The starting design is an antibody Fv that sits against the helices of a RelE/ParE family toxin from a type II toxin-antitoxin system of Alphaproteobacteria.

Target sequence: MRRIIWTDEAVGNLEAIVTYVSAFNPAAARRLADKLVKLADSLAEFSERGRDAGGGLREMTIVWPYILRYRVTSDTVFILRIRHGAREEEENR

Starting Fv: VH: EVHLQQSGPELVKPGASVKMSCKTSGYTFTYYSMHWMKQSHGKSLEWIGGIYPGSGYITYNQKFKVRATLTVGRSSSTAYMDLRSLTSEDSAVYYCVRGGLILLWYFPVWGAGTTVTVSS VL: DIVLTQSPGSLTVSLGQRATISCRASESLNDDGTDYLHWYQQKPGQSPKLLIYRASTLEFGIPARFNGSGSGTDFALTINPVEADDVATYFCQQDFGDTLTFGGGTKLEIK

Predicted structure:
């Protein structure tokens, strides 16, 4: 199994998402954060689960509308960013 | 290695305040919430509140909100709890506990506890 | 606040037997297939230790003889086989609602 490492950008993305949702429903924001982290954790065992995004990168869309972008090495999965699939151009991330 | 170092035991009189500390090491302090739990002798745990050092977001159990204040020193990677207007009911062990990433509130890392004794 | 009711309050088993501890929530802890119920072990004189999170996920380093099951409002912690090192009080905890709450605890003793 590979270990999971979150980059500073990915942590910032998660924080921004959770902060936005927390303004409406704090408990639901925590549960959304859990879904995204649980998705990322699954990659330790199932690293090929996401689609090939080119350049050694992969993407997953299971927690709609958010897209998890990651890179796999021999012993590690790096969680690189989380972006909004329908609003990528507006968020510039 | 993730470690939470709590301040030493406190013996105080009714009406006093205490400020206890939780010095952290082995992880990025701003990525994880820090929580405080109360356990009276022989009893279950009560959640006092949590603070997320990344944004400063704080949540209190309403039972403690009037008398408890949670703070952090980011540069020292230390969490603090100030508990005011103590009575004998406040004699307990107080734990600092680290949650999961951002706002995930299950607790893999616990401090050893700070014993507070309120004696008349 | 969500009330967690544990049963039994205490239980005594022989070494090698199965122990089952119940936790019932006053409302469902399920959201989109995930149950926000966690289990802790507290040995005498020690801090609590996370055993199981999200009802059934074993924490790193916890022996497979610990098992979490249930969903919605009814959850169980099973220890099989019970070993001498398992003498402790066990707590369930939820983070589904706005206020984080714990069960009253179940004390496990060995005959």
């Amino acid at each position: 199994m590979r270990r999971i490492i979150w980059t500073d950008e990915a942590v910032g993305n998660l924080e921004a998402i959770v902060t936005y949702v927390s303004a409406f429903n704090p408990a639901a924001a925590r549960r959304l954060a859990d879904k995204l982290v649980k998705l990322a954790d699954s990659l330790a065992e199932f690293s090929e689960r996401g689609r090939d995004a080119g350049g050694g990168l992969r993407e997953m869309t299971i927690v709609w509308p958010y897209i998890l972008r990651y890179r796999v090495t021999s012993d590690t999965v790096f969680i690189l960013r989380i972006r909004h699939g329908a609003r990528e151009e507006e968020e510039n991330r | 290695e993730v470690h939470l170092q709590q301040s030493g035991p406190e013996l105080v009189k009714p009406g006093a305040s205490v400020k206890m500390s939780c010095k952290t090491s082995g992880y990025t302090f701003t990525y994880y919430s820090m929580h405080w739990m109360k356990q009276s002798h022989g009893k279950s745990l009560e959640w006092i509140g949590g603070i997320y050092p990344g944004s400063g977001y704080i949540t209190y159990n309403q039972k403690f909100k009037v008398r408890a204040t949670l703070t952090v020193g980011r540069s020292s990677s230390t969490a603090y709890m100030d508990l005011r207007s103590l009575t004998s009911e406040d004699s307990a062990v107080y734990y600092c506990v680290r949650g999961g990433l951002i706002l995930l509130w299950y607790f893999p890392v616990w401090g050893a506890g700070t014993t507070v004794t309120v004696s008349s | 606040d969500i009330v967690l009711t544990q049963s039994p309050g205490s239980l005594t088993v022989s070494l090698g037997q199965r122990a089952t501890i119940s936790c019932r929530a006053s409302e469902s802890l399920n959201d989109d297939g995930t149950d926000y119920l966690h289990w802790y072990q507290q040995k005498p004189g020690q801090s609590p230790k996370l055993l199981i999170y999200r009802a059934s996920t074993l924490e790193f380093g916890i022996p497979a003889r610990f098992n979490g099951s249930g969903s919605g409002t009814d959850f169980a912690l099973t220890i099989n086989p019970v070993e001498a090192d398992d003498v402790a009080t066990y707590f369930c905890q939820q983070d589904f609602g706005d206020t984080l709450t714990f069960g009253g605890g179940t004390k496990l003793e060995i005959k």

All structures and binding effects here are computed, not measured. The prefixes H: and L: mark the binder's heavy and light chains, target residues have no prefix, and each chain is numbered sequentially.

In CDR-H3, H:L101 through H:L104 cover a hydrophobic patch formed by W6, L14, V18, A33 and V37. Beside it, the light chain meets the charged R30, R31, D34, K35 and K38. Each variant is built on the current lead, initially the starting design, and compared with it.

The first variant combines H:L101F, L:D32R and L:T34V. The leucine rests on W6, L14 and V37, the aspartate pairs with K35, and the threonine hydrogen-bonds to K38. When these substitutions are modeled, the complex is about as stable, and the lead stands. H:F101 keeps W6 and V37, L:R32 puts positive charge beside K35, and L:V34 loses the hydrogen bond. Those polar contacts may matter little, unless the effects cancel.

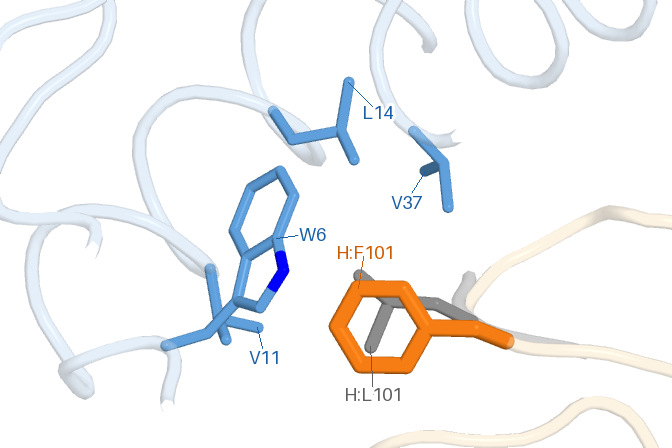
H:L101F near W6, L14 and V37, with the old side chain gray, the new one orange and target residues blue. These views use one predicted model apiece and draw its polar contacts as dashes; the text counts only contacts that most of the models share.

Next come H:Y57F and H:L104K. The tyrosine grazes P26, while the leucine lies against A33, D34 and V37. What the pair does, basically, is reduce predicted binding. H:F57 reaches S22, and H:K104 loses A33 without forming a salt bridge to D34. A charge at the hydrophobic patch is a plausible cost.

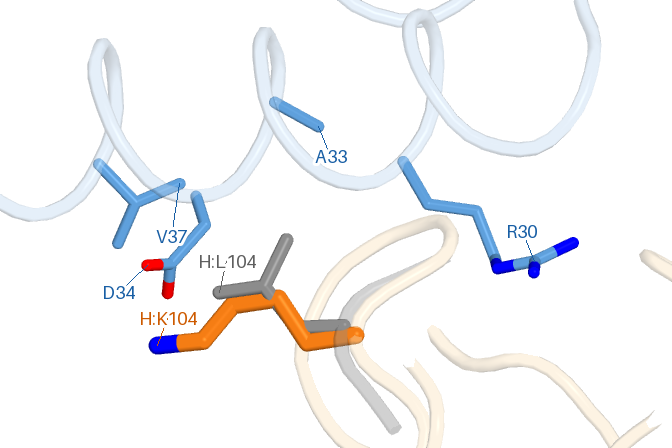
H:L104K with target A33, D34 and V37.

H:L101Y and H:W105K replace the leucine over W6, L14 and V37 and a tryptophan against R30. They render the binder far less potent in the prediction. No reliable pose emerges, so contacts cannot explain the loss, though both substitutions add polarity to a hydrophobic loop.

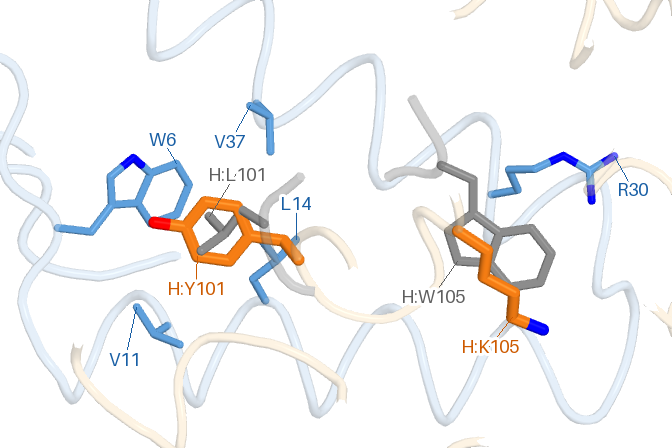
H:L101Y and H:W105K with target W6, L14, R30 and V37.

L:F96N changes a residue that leans on R31 and shares a backbone hydrogen bond with it. This variant is predicted to bind far worse. Its placement on the target is uncertain; the ring may support R31 or the shape of CDR-L3 in this lead.

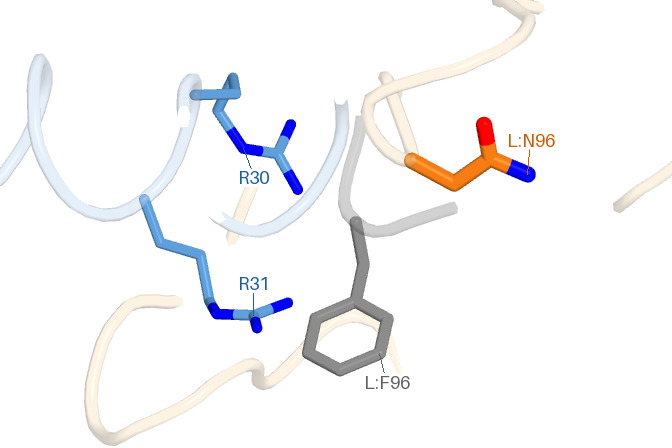
L:F96N with target R30 and R31.

H:L103F and L:Y36W enlarge a leucine touching V18 and R30 and a tyrosine that contacts R31 and hydrogen-bonds to D34. When they are modeled, the complex is destabilized. H:F103 keeps only V18, and L:W36 retains its neighbors but loses the hydrogen bond. Either larger side chain may fit poorly.

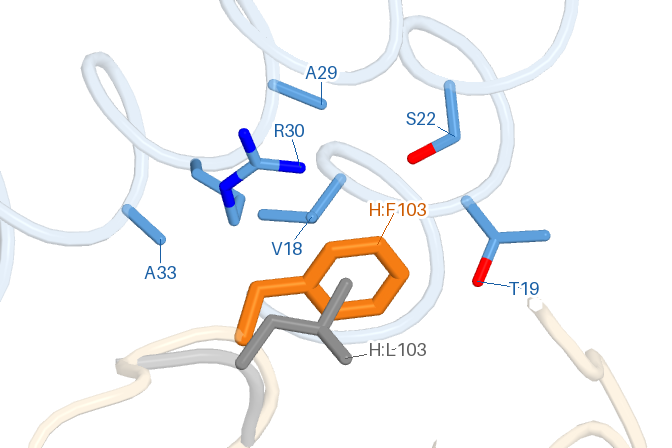
H:L103F with target V18 and R30.

L:D32W removes the aspartate that forms a salt bridge with K35. What it does is leave predicted binding about as it was, so it is not kept. The tryptophan still lies along K35, again suggesting that this charge pair is dispensable.

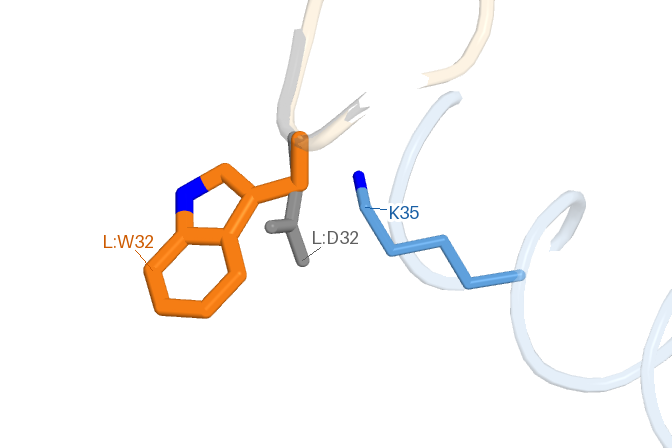
L:D32W with target K35.

Now consider H:Y31F, H:I102G and L:G97L. The tyrosine hydrogen-bonds to D8 and touches V11, the isoleucine contacts L14 and E15, and the glycine makes a backbone hydrogen bond with R30. Together the substitutions render the binder more potent in the model, and this becomes the current lead. H:F31 lies across D8, V11 and G12, H:G102 only brushes the target, and L:L97 keeps the backbone bond. H:T28 now bonds to D8, and H:Y32 and H:L101 reach V11, while H:L104 loses V37 and L:Y36 its bond to D34. Removing the isoleucine may let the heavy chain settle around V11, but no substitution is tested alone.

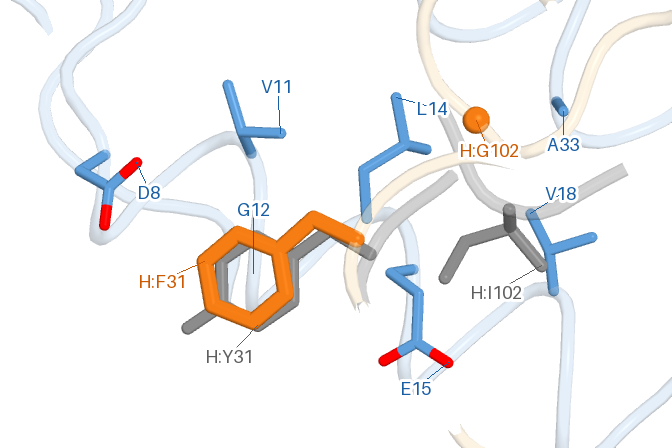
H:Y31F and H:I102G with target D8, V11, G12, L14 and E15, the old binder overlaid on the new pose.

H:Y52T shortens a tyrosine that originally bonded to E15 but now just skims S22 and R30. The variant is predicted to bind better and takes the lead. The threonine makes no lasting contact. L:Y36 gains R30 as H:W105 leaves it, and some packing against D34 and K35 goes. Removing the ring perhaps allows a better seating, though the contacts give no clear reason.

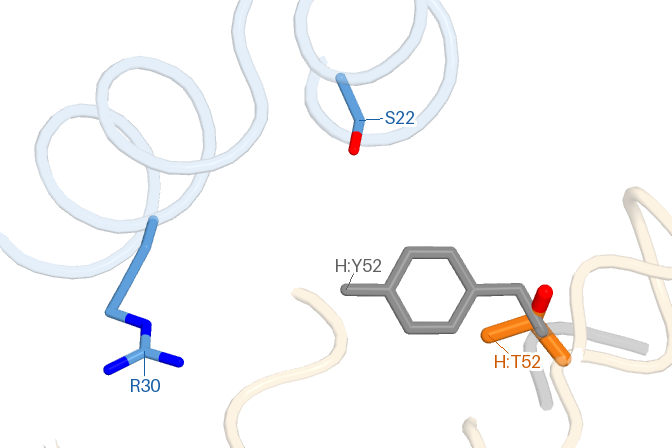
H:Y52T with target S22 and R30.

H:W105R is paired with another try of L:F96N. The tryptophan now has no stable contact, and the phenylalanine only grazes R30. When the pair is modeled, the complex is stabilized, and both are carried forward. Neither new residue engages the target more closely, but L:Y36 regains its hydrogen bond to D34, which L:T34 gives up. Recall that L:F96N alone is very costly in the starting design. It may be tolerated here because the ring has already left R31, or because H:W105R compensates.

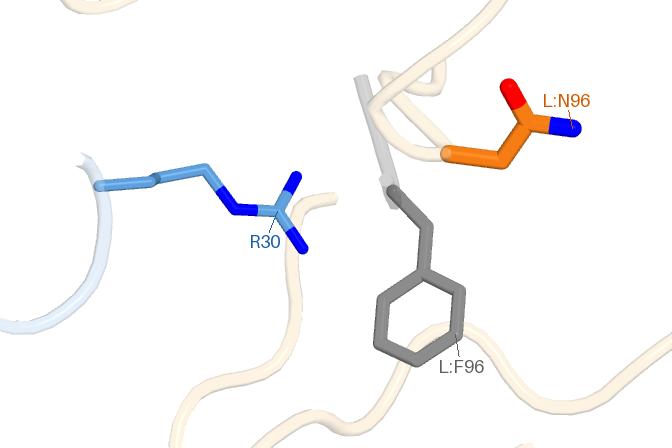
L:F96N with target R30.

H:L101P, H:L103I and L:Y53H alter a leucine on W6, V11 and V37, another on E15 and V18, and a framework tyrosine that skims D41. Their effect is to reduce predicted binding sharply. H:P101 touches only L14, H:I103 shifts to A29 and R30, and L:H53 has no lasting partner. Proline and the β-branched isoleucine both restrict the backbone and may distort CDR-H3.

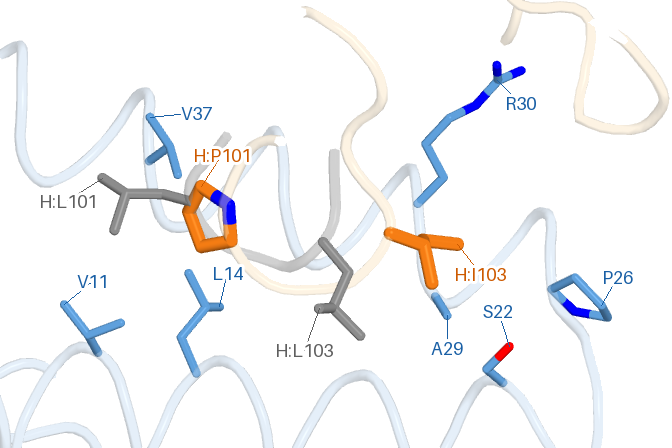
H:L101P and H:L103I with target V11, L14, A29, R30 and V37.

L:D95L replaces an aspartate holding R30 through a salt bridge and a backbone hydrogen bond. It renders the binder less potent in the prediction. Leucine keeps neither interaction, and contacts around D34 rearrange. This single substitution suggests that the charge pair with R30 matters.

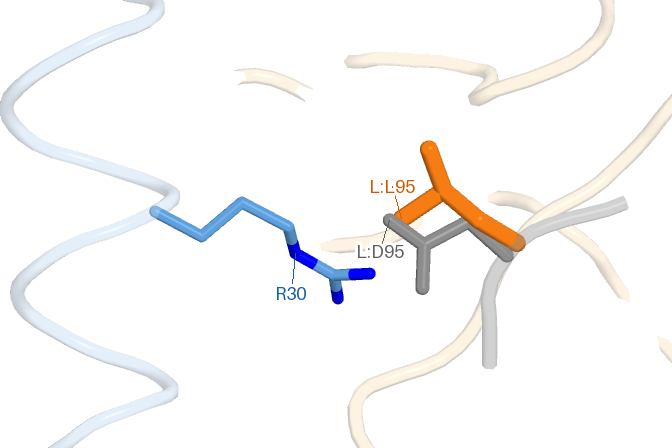
L:D95L with target R30.

H:F31Y, H:L103S and L:D31N change the ring over D8, V11 and G12, the leucine on E15 and V18, and an aspartate bridging R30 and R31. The variant is expected to bind worse. H:Y31 packs as before, and H:S103 hydrogen-bonds to E15 but abandons V18. L:N31 forms no salt bridges, and L:D95 loses its own. The new hydrogen bond probably cannot repay these losses.

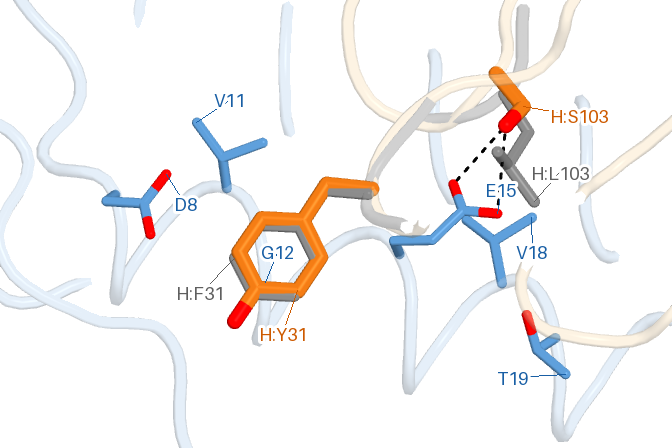
H:F31Y and H:L103S with target D8, V11, E15 and V18.

H:L104M and L:F60V replace the leucine against A33 and D34 and a phenylalanine that scarcely reaches R3. When they are modeled, stability is essentially unaffected, and the lead is retained. The valine has no steady partner, while methionine preserves both of the leucine's contacts, probably because it is similarly sized and nonpolar.

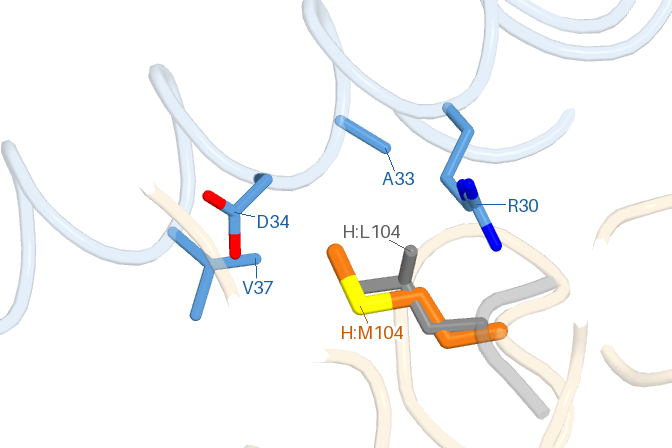
H:L104M with target A33 and D34.

H:F31Q, H:Y32V and L:Y36E remove the rings around V11 and a tyrosine that touches R30 and bonds to D34. What they do is reduce computed binding. H:Q31 bonds to the D8 backbone and keeps V11 and G12, but H:V32 hardly reaches V11. L:E36 pairs with R30 yet sits close to the acidic D34, which loses its salt bridge with L:R54. Repulsion and thinner packing may both contribute.

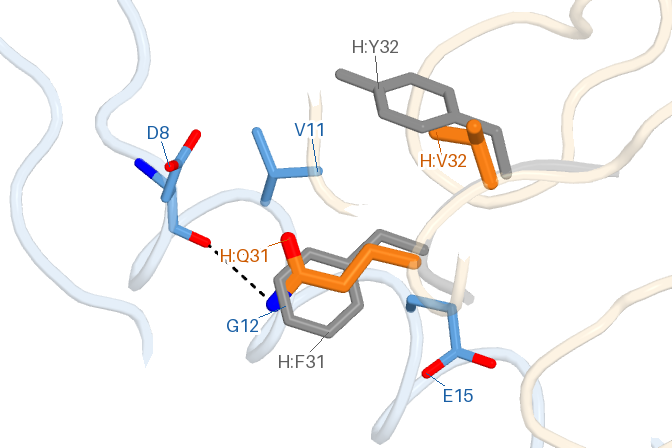
H:F31Q and H:Y32V with target D8, V11 and G12.

L:T34W, L:F60E and L:L97W change the threonine bonded to K38, the ring near R3, and the leucine over P26, A27 and R30. They render the binder less potent in the model. L:W34 trades the K38 bond for packing against D34 and K35, L:E60 pairs with R3, and L:W97 loses P26. The tryptophans may be too bulky for a peripheral salt bridge to compensate.

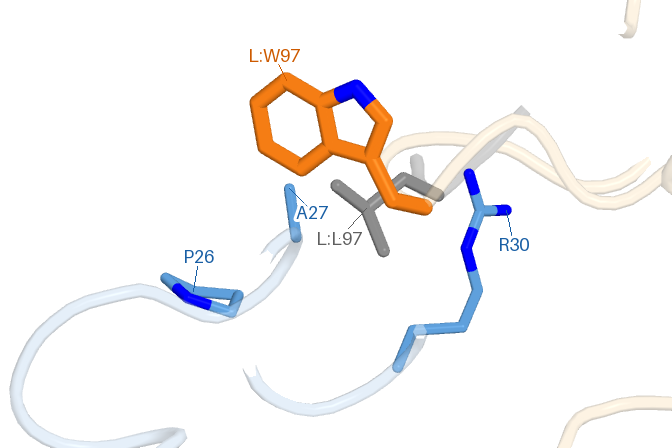
L:L97W with target P26, A27 and R30.

The best design carries H:Y31F, H:Y52T, H:I102G, H:W105R, L:F96N and L:G97L. It has a confidently modeled interface and is predicted to bind far better than the start.

Final Fv: VH: EVHLQQSGPELVKPGASVKMSCKTSGYTFTFYSMHWMKQSHGKSLEWIGGITPGSGYITYNQKFKVRATLTVGRSSSTAYMDLRSLTSEDSAVYYCVRGGLGLLRYFPVWGAGTTVTVSS VL: DIVLTQSPGSLTVSLGQRATISCRASESLNDDGTDYLHWYQQKPGQSPKLLIYRASTLEFGIPARFNGSGSGTDFALTINPVEADDVATYFCQQDNLDTLTFGGGTKLEIK

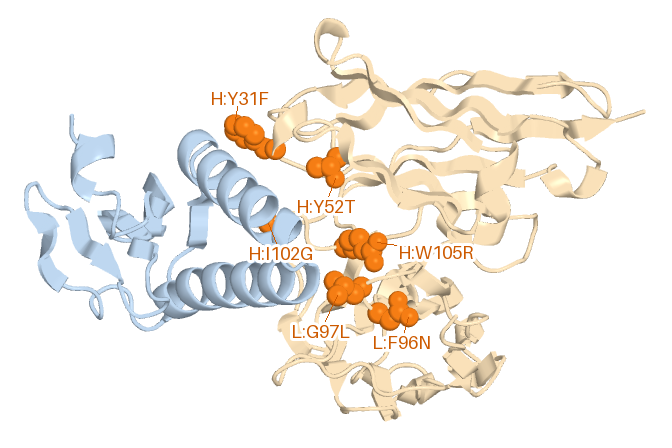
The final complex, with the target pale blue, the binder pale orange and the substituted side chains as orange spheres.

For this target, the predictions favor nonpolar packing from the heavy chain: aromatic rings at H:31 and H:32 around V11, leucine at H:101 against W6 and V37, leucine at H:103 against V18, and leucine or methionine at H:104 against A33. They also favor a smaller side chain at H:52 and, as parts of combined changes, glycine at H:102 and leucine at L:97.

On the charged side, they favor aspartates at L:31 and L:95 facing the R30 and R31 pair, with L:Y36 and L:R54 meeting D34, whereas L:32 tolerates very different residues. Mostly on the evidence of combined substitutions, they disfavor proline or polar side chains in place of the CDR-H3 leucines, an acid beside D34, and tryptophan at L:34, L:36 or L:97. They also argue against removing the ring at L:96 while it still rests on R31.